A glutamine in a loop of the target, a bacterial DUF4928 family protein, stood out at this site: every helix of the 72-residue starting minibinder reached it. Nothing here was measured; the structures were computed and the binding outcomes inferred from them.

Target: MQKGVFSRAEQEAIASLGGFDAVSARADRILCAHGFLRGFFTRRERRLILQQRRGPMRAIEISFSPSKSVRAHIEDLLKQAKELQAEAGGTAYVGAMLQHLVGAKLDIVLGPGKVQHRGFSVADHPTARNADYEVGGVAIHVTTNPTEALVRKCASNLKAGLRPVIVTLGDSVPGAVCLLKRAKLEDRVDVLDAGQFLTANIYERSRFEAADCKGSLGSLLDRYNDIVKKVETDPGLHIRVGQ

Starting binder: MTFEEVIRRGMERALKYIRKIDDPERKKQQIRAAMAFLGALIMFKAKSEEEKEMLLRLYERFRRELEEVRRQ

The two are predicted to dock like this:
């Protein structure tokens, strides 16, 4: 089987379109320019082809390494998601992975059926729902990039009697705290480093038994994969767990 | 109907049409167009390794067809 036979065509298409993000926006134009859609496909078939969403060039993978910390394994997953996001264009792999890892953690802690899982959205709709997760009067917001719009949402949560919590990337925590201070909400909204949040859960579930951390991480990723399979259409969000 | 079934059917229609072309230069041009179309599907529309492998097998069929025309 000839793998990589399209690399020259891929290079030419990417270069001619000004980068990976531009390539996705022009894909339908390229497909239509060859005339094959109108010549050899019915109207219904053309619609299916044009609506199909591209998968990632490679899978997100993890193999447990006893020489690496639990935190380092989580950061490796997020790094791979970031690399795929840069390659794929338009797909928010980091944000989606972060949201569903938190959702998986909540499922494990609270038991099945206690948490509603929804497909990831880059837009924070202020009137659609209170947070990414609402559990026991706590409104949990998961984001890679906290904004003033999110802070306004937290203020709305407080007015509704909910306790807002922001879970974000470690390097985004100072910015989130700064935004909260400007809104005078820094003492009313918790901001959590997602990597630390997930790592602490794994150690606690392992009862701080180092030998159990692999299994605890594996269970988190299994639940994550179940969630993604149910609520997302992009198979690139799946995490392949090695031995 | 799946993406794979749709593509397979359409490309079989294309191959039948191409094989009936008398003019070798027109025939080669259409084969190259089919290969470019398949390359674009691999780059922009394949959701999985299974879909990518199916598209690569189709690409190879048209590539072999192009080589046969070139030997004539």

That glutamine was Gln52. Each candidate made replacements in the baseline, the best binder so far, and these were carried forward only where stated.

## Candidate 1

Phe3Tyr changed a ring lying against target Leu48, Ile49 and Gln52, while Ile42Thr changed a residue grazing target Phe6 and Glu10. The predicted verdict was a setback. No reliable pose emerged, so contacts could not explain it.

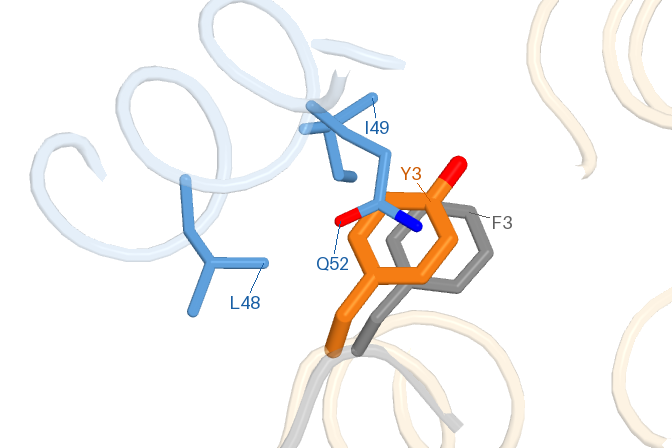
Phe3Tyr overlaid on the baseline pose, with the old side chain gray, the new one orange, and target Leu48, Ile49 and Gln52 blue. Here and below, any dashes link polar atoms that lie close in one sampled model; only those that persist from model to model count as bonds in the text.

## Candidate 2

Lys45Leu replaced a lysine that salt-bridged target Asp28 and hydrogen-bonded the target backbone; Glu51Leu replaced a hydrogen-bond partner of target Gln52. Against the baseline, this was a weaker predicted binder. Its placement was uncertain, but leucine side chains cannot supply those polar bonds.

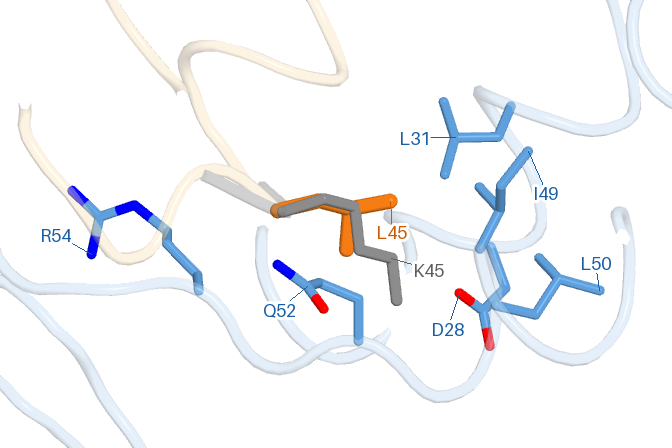
Lys45Leu overlaid on the baseline pose, near target Asp28, Leu50 and Gln52.

## Candidate 3

Lys47Arg altered a loop residue resting on target Gln52, and Tyr59Phe a third-helix residue without a steady partner. Together they were predicted to benefit binding greatly, and both entered the baseline.

Binder Arg47 hydrogen-bonded target Gln52 and lay against target Arg53, while binder Phe59 met target Ala13 and Leu17. Arginine's broad hydrogen-bonding group plausibly suited the polar loop, and a ring without its hydroxyl the nonpolar patch, though neither effect was isolated.

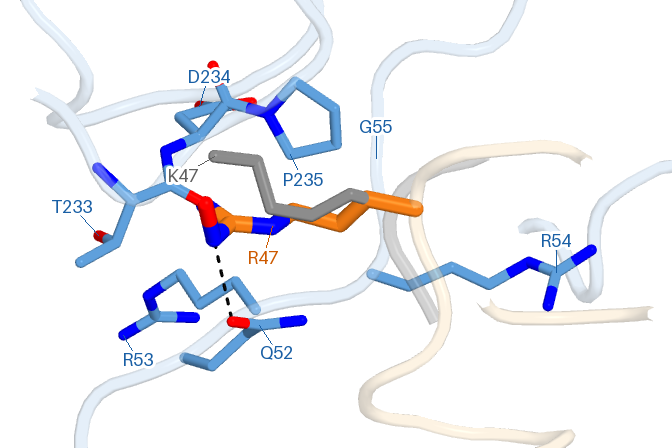
Lys47Arg with the old binder overlaid on the new pose, near target Gln52 and Arg53.

## Candidate 4

Phe44His changed a ring touching target Ser24 and Ala27; Lys45Val shortened a residue bonded to the backbone of target Ile49, Leu50 and Gln52. This was likely a wash, and the baseline stayed. Both positions kept their own backbone hydrogen bonds, and the valine lay against target Gln52 and Arg53, perhaps offsetting the lost side-chain bonds.

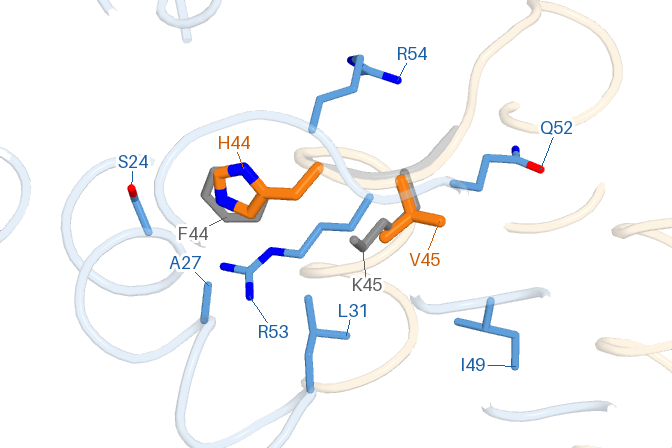
Phe44His and Lys45Val near target Ser24, Gln52 and Arg53.

## Candidate 5

Ala36Ile enlarged a residue skimming target Leu17, Arg26 and Ile30. Met43Gln changed one nestled among target Phe6, Ile14, Phe20 and Val23. The modelled complex bound far less tightly than the baseline. The binder shifted and the glutamine made little contact, suggesting that an amide suited this greasy patch poorly, although the bulkier isoleucine may have contributed.

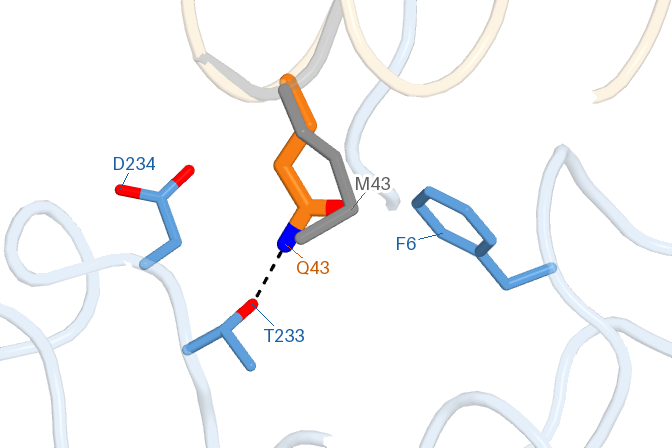
Met43Gln with the old binder overlaid on the new pose, near target Phe6, Thr233 and Asp234.

## Candidate 6

Ile7Gln replaced a contact with target Phe41 and Ile49, and Phe59Pro one with target Ala13 and Leu17. Versus the baseline, computed binding was much weaker. There was no dependable pose. Both replacements removed hydrophobic surface, and proline may also have disrupted the third helix.

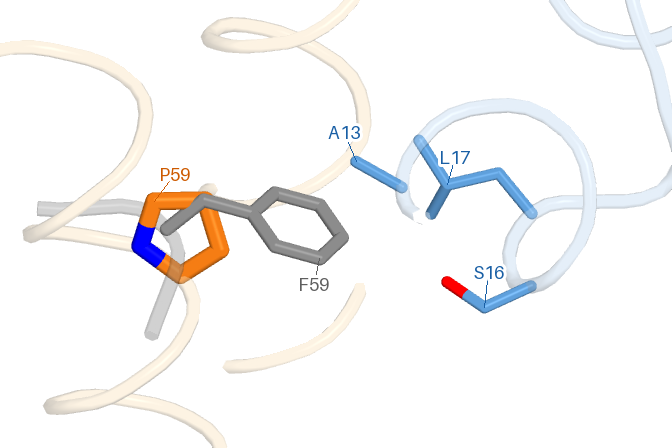
Phe59Pro overlaid on the baseline pose, near target Ala13, Ser16 and Leu17.

## Candidate 7

Met11Lys put a charge where methionine met target Phe36, and Arg47Lys reverted the residue bonded to target Gln52. The prediction came out as a large setback, with placement unresolved. Since the starting binder had docked with Lys47, charge beside the target's ring seemed the likelier cause of the lost pose.

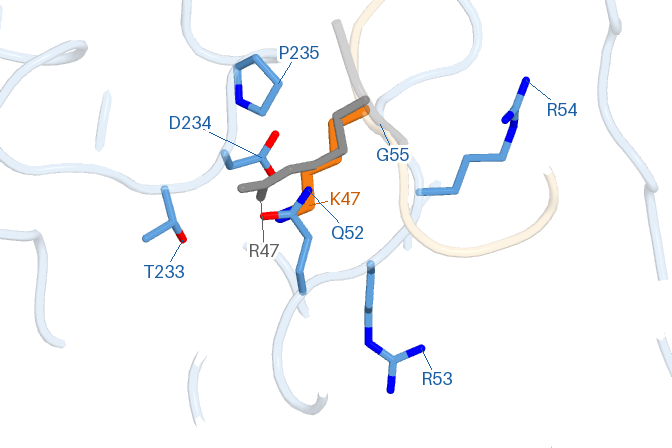
Arg47Lys overlaid on the baseline pose, near target Gln52 and Arg53.

## Candidate 8

Met35Ala trimmed a residue brushing target Leu17, and Lys45Arg enlarged the lysine bonded to the target backbone around Gln52. This variant was a much weaker predicted binder than the baseline. It lacked a trustworthy pose, leaving the cause unclear.

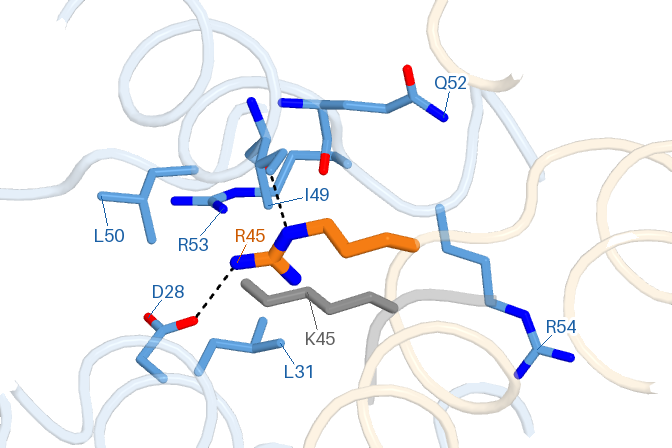
Lys45Arg near target Asp28, Ile49, Leu50 and Gln52.

## Candidate 9

Phe3Tyr again changed the ring on target Leu48, Ile49 and Gln52, now with Ala46Glu at a residue grazing target Arg54 and Gly55. The pair was predicted to harm binding. The tyrosine lost target Leu48 and the glutamate found no lasting partner. Binder Ile7 also left target Phe41, suggesting looser first-helix packing.

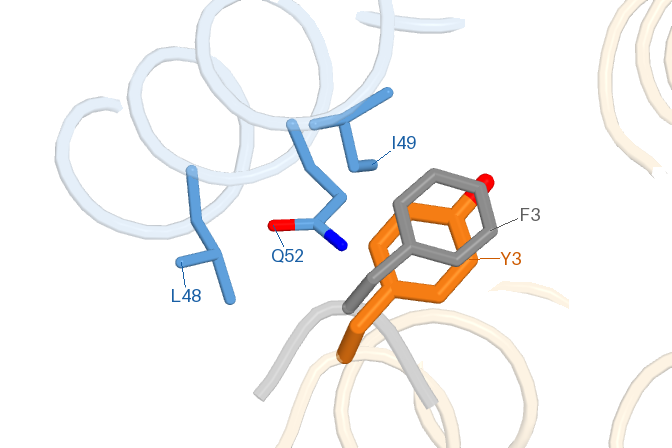
Phe3Tyr near target Leu48, Ile49 and Gln52.

## Candidate 10

Ala46Gln enlarged the alanine near target Arg54 and Gly55, while Glu51Tyr replaced the glutamate bonded to target Gln52. This was likely a setback. The glutamine only brushed target Arg53 and the tyrosine held no contact, so a hydrogen bond was apparently traded for little.

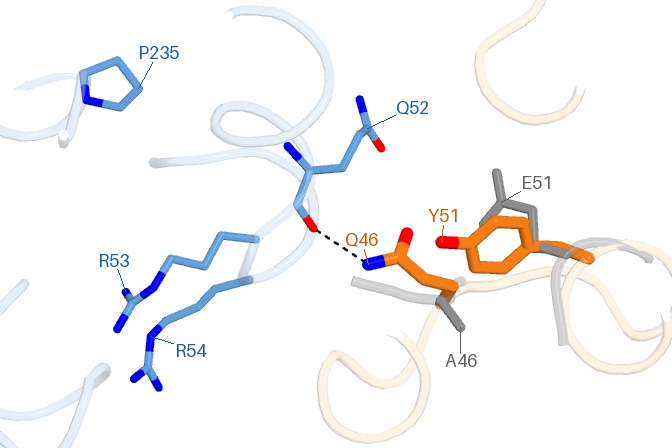
Ala46Gln and Glu51Tyr near target Gln52, Arg53 and Arg54.

## Candidate 11

Ala40Asn changed an alanine seated against target Ala27 and Leu31, and Ala46Ser the one near target Arg54 and Gly55. The complex was expected to bind less tightly than the baseline. The serine gained a hydrogen bond to target Arg54, but the asparagine merely grazed target Val23; lost nonpolar packing probably outweighed the new bond.

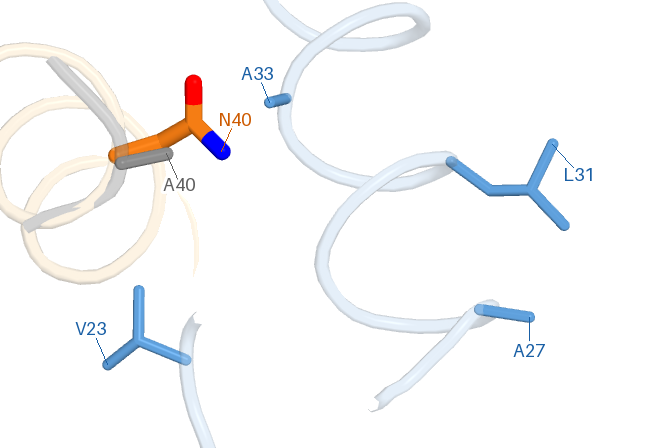
Ala40Asn near target Val23, Ala27 and Leu31.

## Candidate 12

Met43Gln again replaced the methionine among target Phe6, Ile14, Phe20 and Val23, alongside Ser48Thr at a loop position without steady contact. Compared with the baseline, predicted binding was far weaker. The pose moved, the glutamine only skimmed target Arg54, and the threonine stayed unengaged. The repeat strengthened the case for a hydrophobic residue at binder position 43.

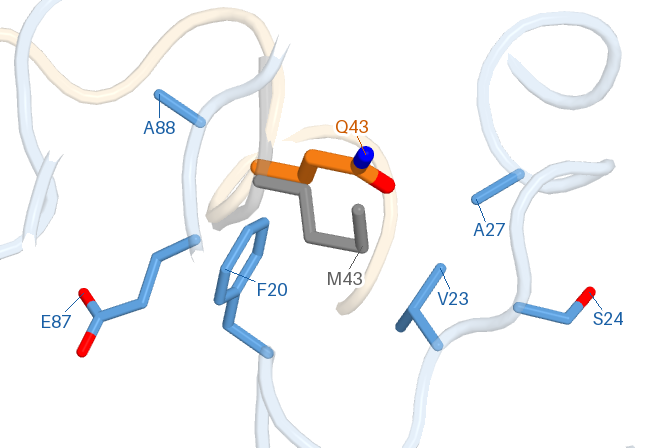
Met43Gln with the old binder overlaid on the new pose, near target Phe20, Val23 and Ser24.

## Candidate 13

Met35Glu charged a position lightly touching target Leu17. Phe37Val shrank a ring surrounded by target Ile30, Leu31, Phe36, Leu37 and Phe41. The computed result was a major setback, without a credible pose. Valine was probably too short to span that cluster, though the new charge could also have hurt.

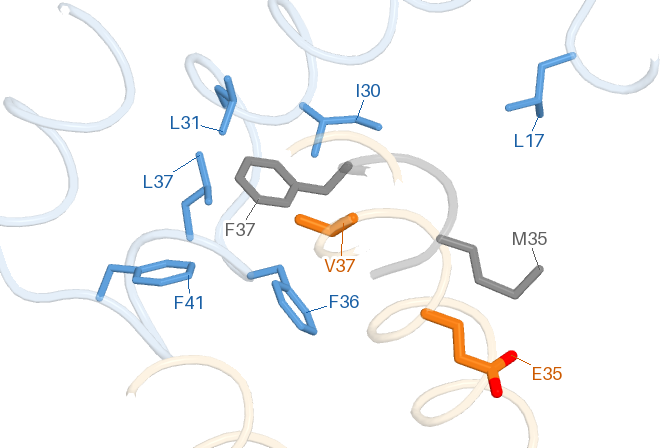
Phe37Val and Met35Glu near target Leu17, Leu31, Phe36 and Phe41.

## Candidate 14

Ile7Leu reshaped a contact with target Phe41 and Ile49, and Tyr17Trp enlarged the ring on target Phe40. Set against the baseline, the variant was modelled as a far weaker binder. It could not be placed reliably. Both side chains remained hydrophobic, hinting that shape mattered along the first helix.

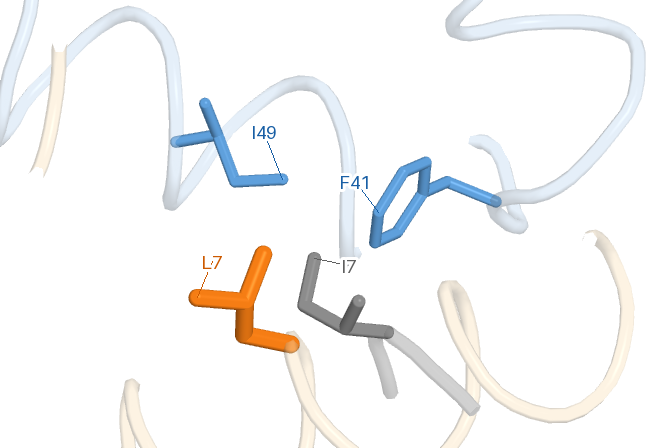
Ile7Leu near target Phe41 and Ile49.

## Candidate 15

Ala33Phe added bulk at a faint contact with target Phe36. Ile42Val shortened a residue that touched target Glu10 and bonded through its backbone to target Arg54. These were predicted to be strongly detrimental. The phenylalanine reached target His34, but the valine lost steady contact and binder Phe44 lost its backbone bond to target Arg54, suggesting a poorly seated second helix.

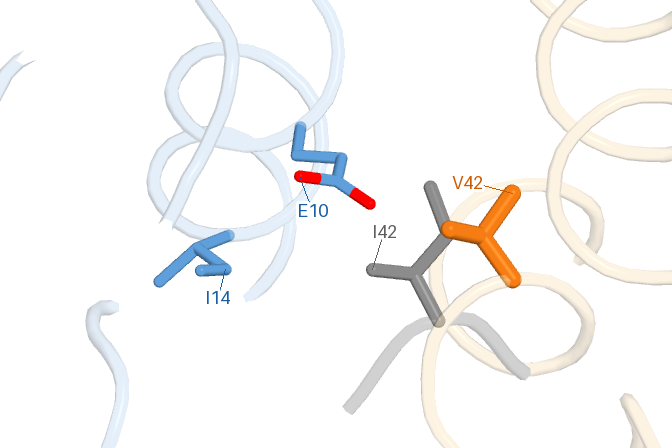
Ile42Val near target Glu10 and Ile14.

## Candidate 16

Met35Phe changed a slight contact with target Leu17, and Leu41Val slight contacts with target Leu31 and Ile49. This was likely a large setback. No convincing pose resulted, and such marginal contacts did not explain the loss.

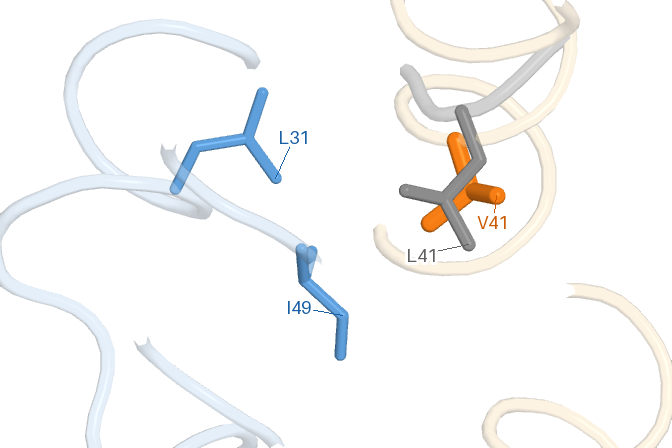
Leu41Val overlaid on the baseline pose, near target Leu31 and Ile49.

## Candidate 17

Ser48Thr revisited the unengaged loop position, and Leu56His changed a leucine resting on target Ala9 and Glu10. The predicted complex bound much less tightly than the baseline. The histidine hydrogen-bonded target Glu10 and the backbone of target Val5, while the threonine found no partner. Binder Met43 lost target Ile14, so the new bonds may have come at the expense of nearby packing.

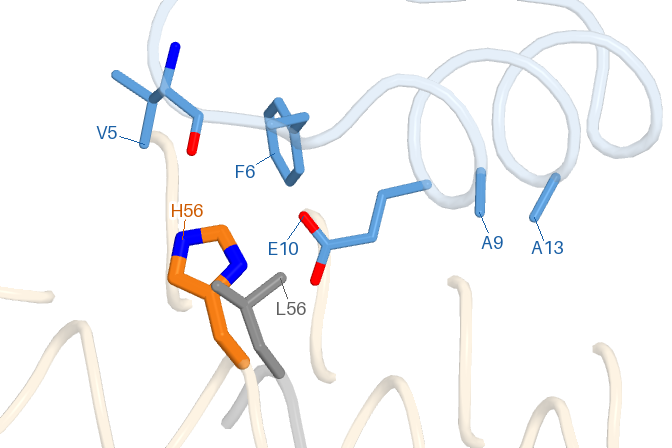
Leu56His near target Val5, Phe6, Ala9 and Glu10.

## Candidate 18

Tyr17Phe removed the hydroxyl from the ring on target Phe40. Lys52Arg changed a lysine touching target Glu10, close to the like charge of target Arg54. Versus the baseline, the variant was predicted to bind tighter, and both replacements were kept.

Binder Phe17 retained its partner, while binder Arg52 salt-bridged target Glu10 and met target Phe6, despite approaching target Arg240. The salt bridge offered a plausible reason, but neither replacement was tested alone.

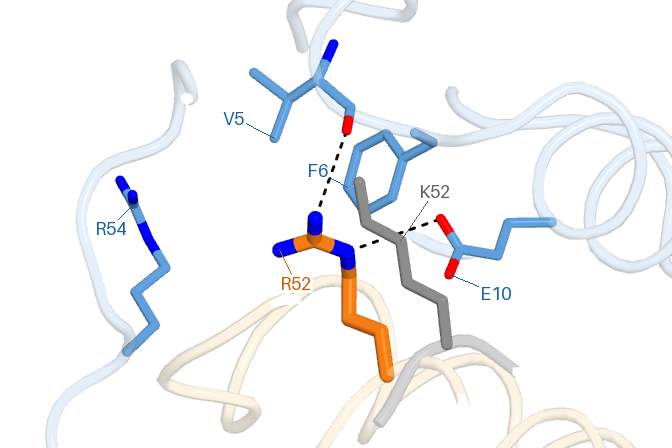
Lys52Arg near target Phe6, Glu10 and Arg54.

## What the predictions favored

Candidate 18 was the best overall, carrying Tyr17Phe, Lys47Arg, Lys52Arg and Tyr59Phe. It had a confidently modelled interface and far better predicted binding than the start.

Final binder: MTFEEVIRRGMERALKFIRKIDDPERKKQQIRAAMAFLGALIMFKARSEEEREMLLRLFERFRRELEEVRRQ

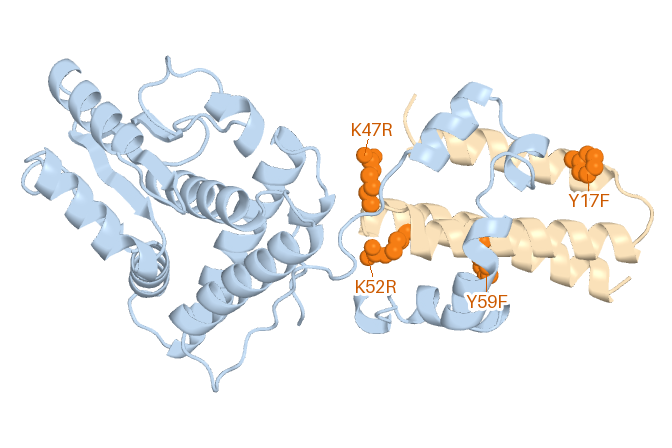
The final complex, with the target pale blue, the binder pale orange, and side chains differing from the start as orange spheres.

The predictions favored well-fitted hydrophobic side chains. Binder Phe3, Ile7, Met11, Phe17 and Phe37 covered the surface around target Phe36, Phe40, Phe41 and Ile49. Small binder Ala40 sat against target Leu31, binder Met43 reached target Ile14, Phe20 and Val23, and binder Leu56 and Phe59 lined the target helix from Ala9 to Leu17.

At the polar edges, they favored binder Arg47 and Glu51 bonding to target Gln52, and binder Arg52 pairing with target Glu10. Binder positions 44 and 45 tolerated histidine and valine together, with their backbone bonds intact.

With the caution that every replacement came paired, the predictions disfavored polar groups in the nonpolar contacts, shrinking binder Phe37, reshaping binder Ile7, and proline in the third helix. They also went against new hydrogen bonds that came with lost packing.